Engineer: The starting design is a nanobody against a MalT-like TPR region domain-containing protein from leotiomyceta, possibly just one domain of it.

Target: MRETVGERDFYTANVAHKIAEHLIRLGRNEEAIAMINDALEIWSVDPNAHKNEIARTTFLKGKLLSDMGEMQKASIAFRVACGLRKDITKEARDLNSLTMEDFDEIVAFWAR

Starting nanobody: QVQLQESGGGLVQPGGSLRLSCAASGDISDNLIMGWYRQAPGHQRELVAVKGRRYYIKYTESVKGRFTISRDNARKMVYLQMNSLKPEDTAVYYCNAVDPLLLLLGDDDGDYWGQGTQVTVSS

How does it sit?

Analyst: Every structure and outcome here is computed, with no binding measured experimentally. Numbering runs sequentially along each chain, without an antibody scheme.

The nanobody lies across target helices. In CDR1, D30 pairs with target K61. In CDR2, R53 and R54 form salt bridges with target D38, while the backbone hydrogen-bonds to target E41. CDR3 lays leucines over a largely hydrophobic patch including target L40, I54, V80 and L84, and its D107 pairs with target R79.

Engineer: What does D30F do to binding?

Analyst: Predicted binding becomes much weaker. Phenylalanine cannot reproduce the aspartate's salt bridge to target K61 or its hydrogen bond to target N37. That may explain the drop, but the mutant has no reliable pose to inspect.

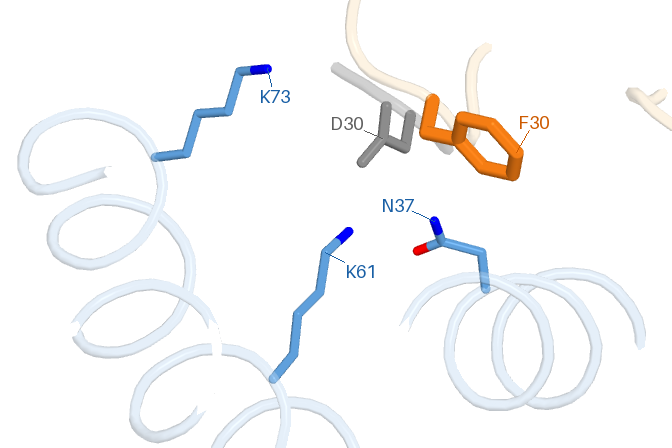
D30F beside target N37, K61 and K73, with the old side chain gray, the new one orange and target residues blue. Only one of the repeated predictions is pictured each time, with dashes for its possible hydrogen bonds; the discussion ignores those that don't recur across predictions.

Engineer: Can I order R53Q, I57T and L102K together without losing binding?

Analyst: No, binding is predicted to drop sharply. In the parent, R53 pairs with target D38, I57 has no lasting contact, and L102 grazes target R79 and V80. Lysine near R79 could be repelled, but with combined edits and an uncertain pose, no single edit takes the blame.

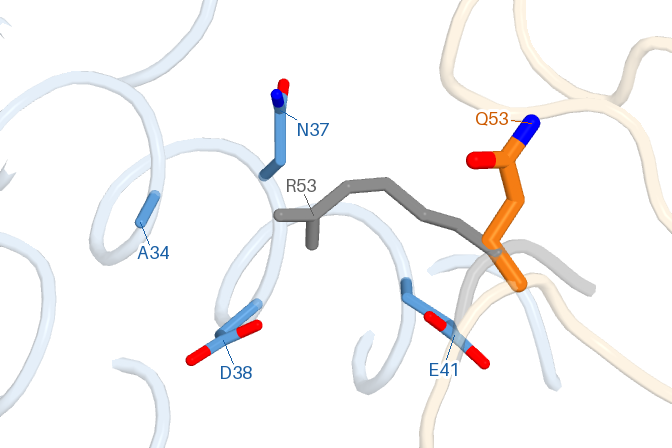
R53Q with target A34, N37, D38 and E41.

Engineer: Does L105I make this a better binder?

Analyst: Yes, by prediction, and this mutant becomes the parent. Isoleucine keeps the leucine's packing against target V80, G83 and L84 and adds R79. The binder's L102 also reaches target I76, although its N31 leaves target L40. Branching nearer the backbone may fit this surface better while preserving hydrophobic cover.

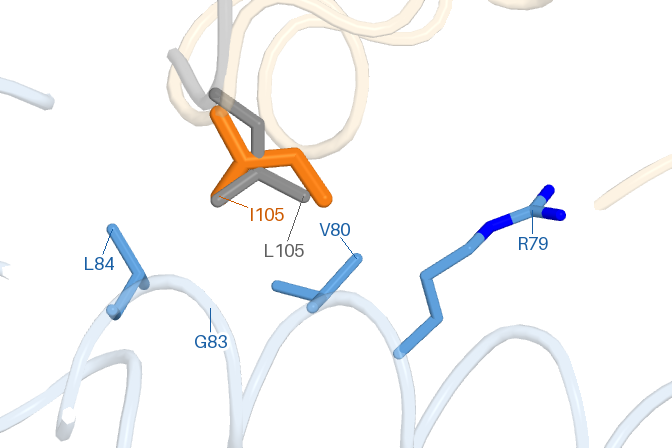
L105I with target R79, V80, G83 and L84.

Engineer: How does R54G affect binding?

Analyst: Modelled binding weakens. Glycine keeps the backbone hydrogen bond to target E41 but loses the salt bridge to D38. The binder's Y55 also lets go of D38, and its Y56 loses a backbone bond to E41, while S29 gains contact with target I76. Arginine probably both complements the acidic patch and steadies CDR2.

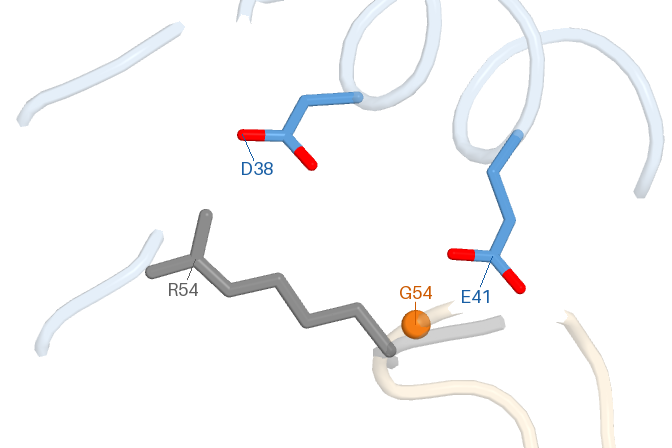
R54G with target D38 and E41.

Engineer: Can I order L102Y and keep binding?

Analyst: No, expect a large drop. The parent's leucine rests on target I76 and V80. A bulkier ring with a polar tip may not fit there, though the mutant cannot be placed reliably enough to confirm a clash.

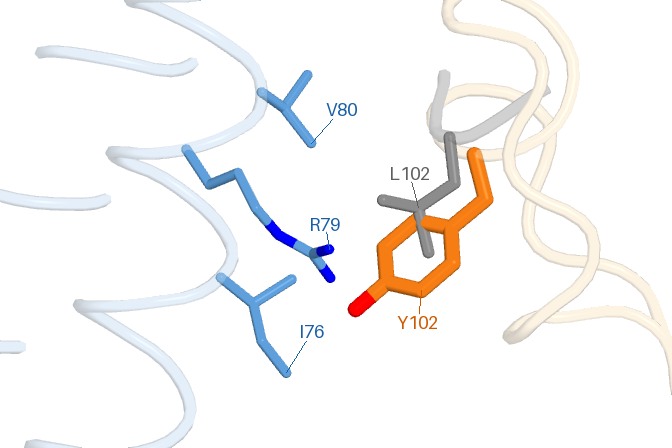
L102Y with target I76, R79 and V80.

Engineer: Is the binder better with I28T?

Analyst: No, it is predicted to be about the same. This CDR1 isoleucine only brushes target K73, and threonine makes no persistent contact, so there seems little to lose. The parent keeps I28.

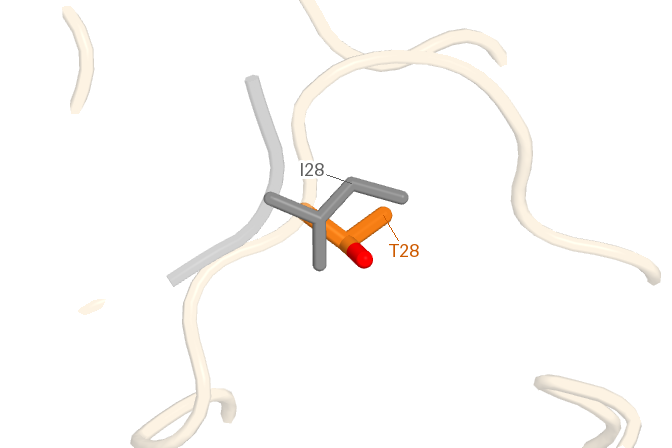
I28T, with no target residue close enough to be drawn.

Engineer: What consequence does G52P have?

Analyst: Computed binding becomes far weaker, with no trustworthy pose. G52 hardly contacts target E41, but it directly precedes the CDR2 stretch whose backbone binds that residue. Proline restricts backbone angles and may distort the loop.

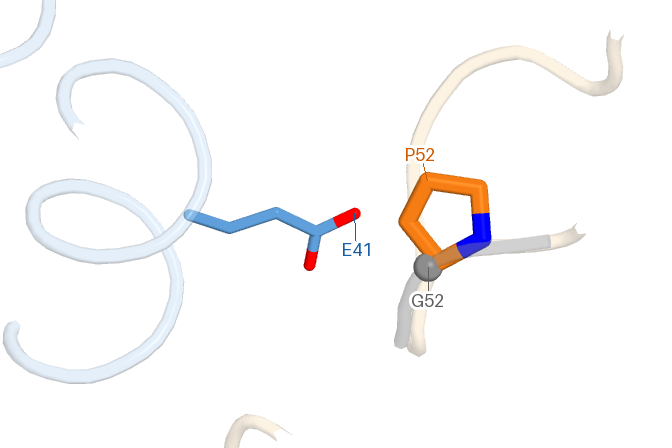
G52P with target E41.

Engineer: Can I safely order D30F now that the parent carries I105?

Analyst: No, predicted binding drops. Here D30 forms salt bridges with target K61 and K73, and phenylalanine retains only the packing against N37. The binder's Y56 gains target V45, but its R53 leaves N37 and its L102 leaves I76 and V80. Both parents suggest that charge matters at position 30.

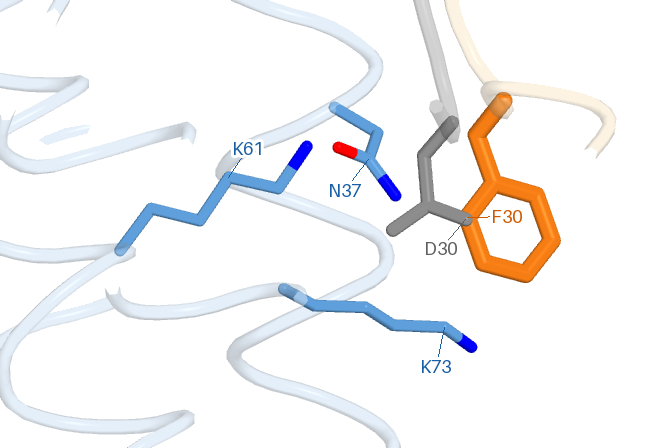
D30F with target N37, K61 and K73.

Engineer: Does R53N improve the binder?

Analyst: No, the prediction is about level, and the parent keeps R53. Asparagine gives up the salt bridge to target D38 and the packing on N37 but preserves the backbone bond to E41, while the binder's Y56 gains target V45. This arginine looks dispensable, perhaps because R54 can still pair with D38.

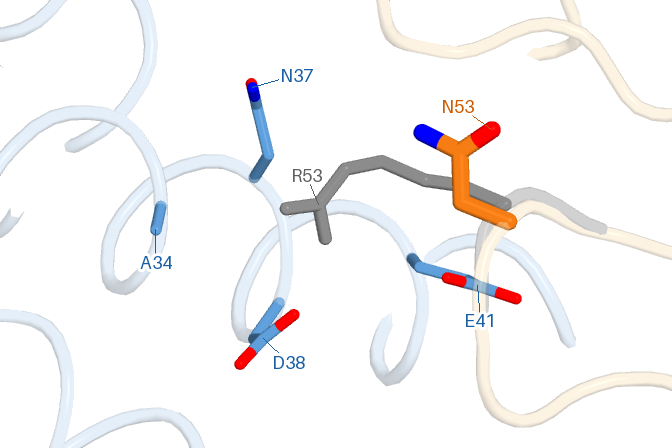
R53N with target A34, N37, D38 and E41.

Engineer: What happens to binding with D30R?

Analyst: It is predicted to weaken. Arginine abandons target N37, K61 and K73 and lies against I76 instead. A new hydrogen bond from the binder's N31 to the backbone of target N37 apparently does not compensate. As with phenylalanine, the likely cost is losing a negative charge beside the lysines.

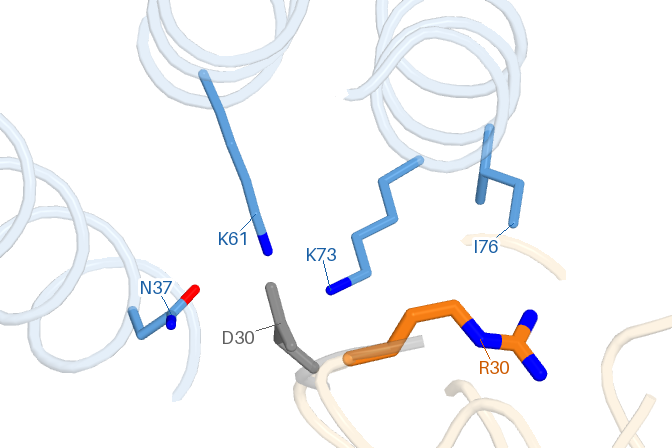
D30R with target N37, K61, K73 and I76.

Engineer: Can I order G52L, L101M and I105L together without worry?

Analyst: No, binding is expected to fall steeply, and the pose is unresolved. G52L adds bulk near target E41, L101M changes the residue packed against target L40, I54 and V80, and I105L undoes the earlier gain. Their shares cannot be separated, though both mutants that replace G52 fare badly.

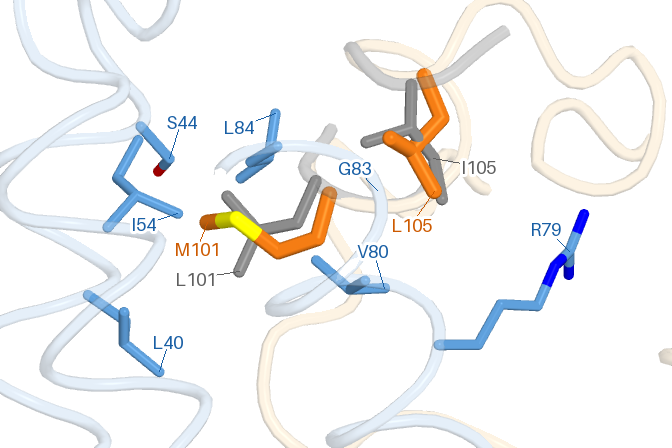
I105L and L101M with target L40, S44, I54, R79, V80, G83 and L84.

Engineer: Does I33F make a better binder?

Analyst: Yes, a much better one by prediction, and it becomes the parent. This CDR1 isoleucine has no stable target contact, whereas phenylalanine packs against target E41 and S44. The binder's N31 gains a hydrogen bond to S44, and its Y56 packs on target V45. The ring probably fills a gap that isoleucine cannot span.

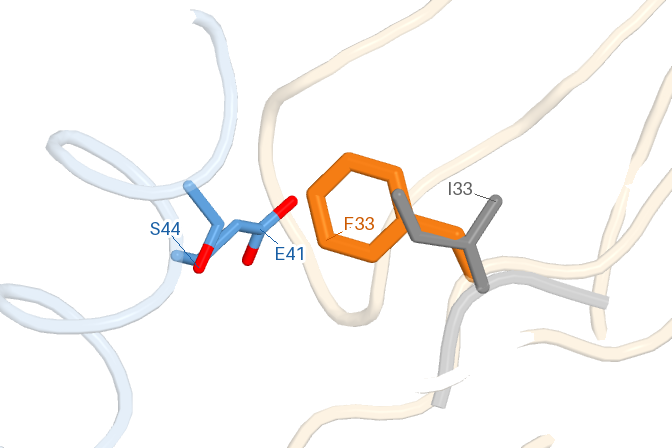
I33F with target E41 and S44.

Engineer: What do Y55F, Y56S and D109N do together?

Analyst: Predicted binding strengthens, and all are carried into the parent. F55 loses the tyrosine's hydrogen bond to target D38, keeps its packing and adds I42. S56 gives up target V45 but packs against E41 and gains a hydrogen bond to it. Position 109 has no steady contact either way.

Elsewhere, the binder's R53 leaves target N37, and its L102 leaves I76 and V80. A closer CDR2 fit is plausible, but no edit can be credited alone.

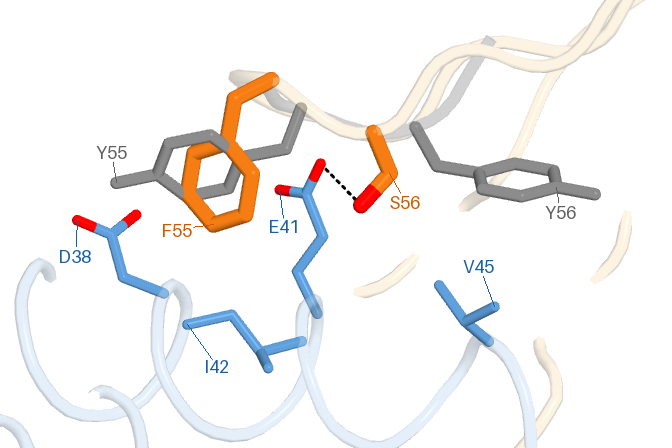
Y55F and Y56S with target D38, E41, I42 and V45.

Engineer: Can I order P100S without losing binding?

Analyst: No, modelled binding drops. Serine replaces this CDR3 proline's packing on target S44 with a hydrogen bond, while the binder's N31 loses its own bond to S44. The exchange apparently gains nothing, and proline's rigidity may help position the neighbouring leucines.

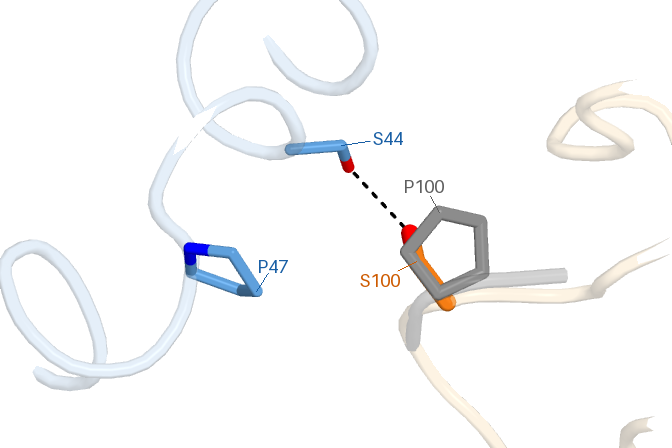
P100S with target S44 and P47.

Engineer: Is I57T alone an improvement?

Analyst: No, it is predicted to make little difference, so I57 stays. Isoleucine has no consistent target contact, and threonine merely skims target T4. This suggests the earlier combined mutant suffered from R53Q or L102K, although its parent was different.

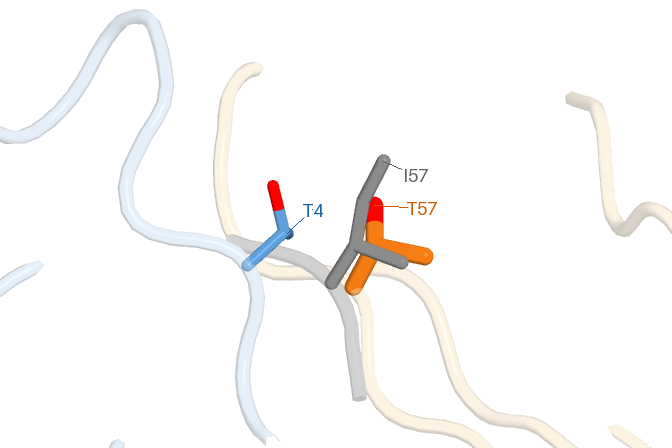
I57T with target T4.

Engineer: How does binding respond to F55W?

Analyst: It weakens in the prediction. Tryptophan retains packing and the backbone bond at target E41 but loses phenylalanine's contacts with D38 and I42. The larger ring probably cannot settle into the same space.

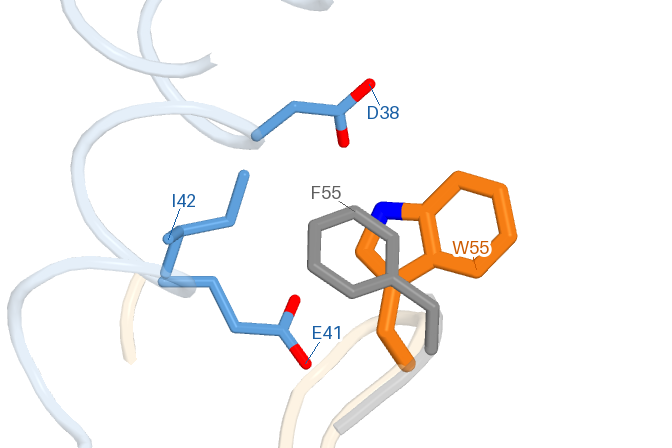
F55W with target D38, E41 and I42.

Engineer: Which design is best overall?

Analyst: The one carrying I33F, Y55F, Y56S, L105I and D109N. Its predicted binding is far better than the start's, with a confidently modelled interface.

Its sequence: QVQLQESGGGLVQPGGSLRLSCAASGDISDNLFMGWYRQAPGHQRELVAVKGRRFSIKYTESVKGRFTISRDNARKMVYLQMNSLKPEDTAVYYCNAVDPLLLLIGDDNGDYWGQGTQVTVSS

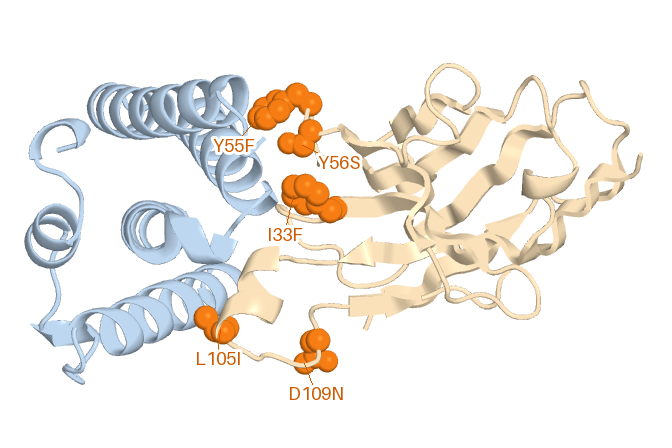
The whole final complex, with the target pale blue, the binder pale orange and side chains that differ from the start as orange spheres.

Engineer: What does this target want from a binder?

Analyst: The predictions favor an acidic residue at binder position 30 facing target K61, phenylalanine at 33 against target E41 and S44, and arginine at 54 facing target D38. The CDR2 backbone binds target E41, with F55 and S56 favored as part of a combined change.

In CDR3, they favor proline at 100 and isoleucine at 105. The binder's L101 and L104 cover the hydrophobic patch and its D107 pairs with target R79, though these are not tested individually. Binder positions 28, 53 and 57 tolerate the small polar replacements tried singly.

The predictions argue against removing the charge at 30 or 54, replacing glycine 52, swapping proline 100 for serine, and placing tyrosine at 102 or tryptophan at 55.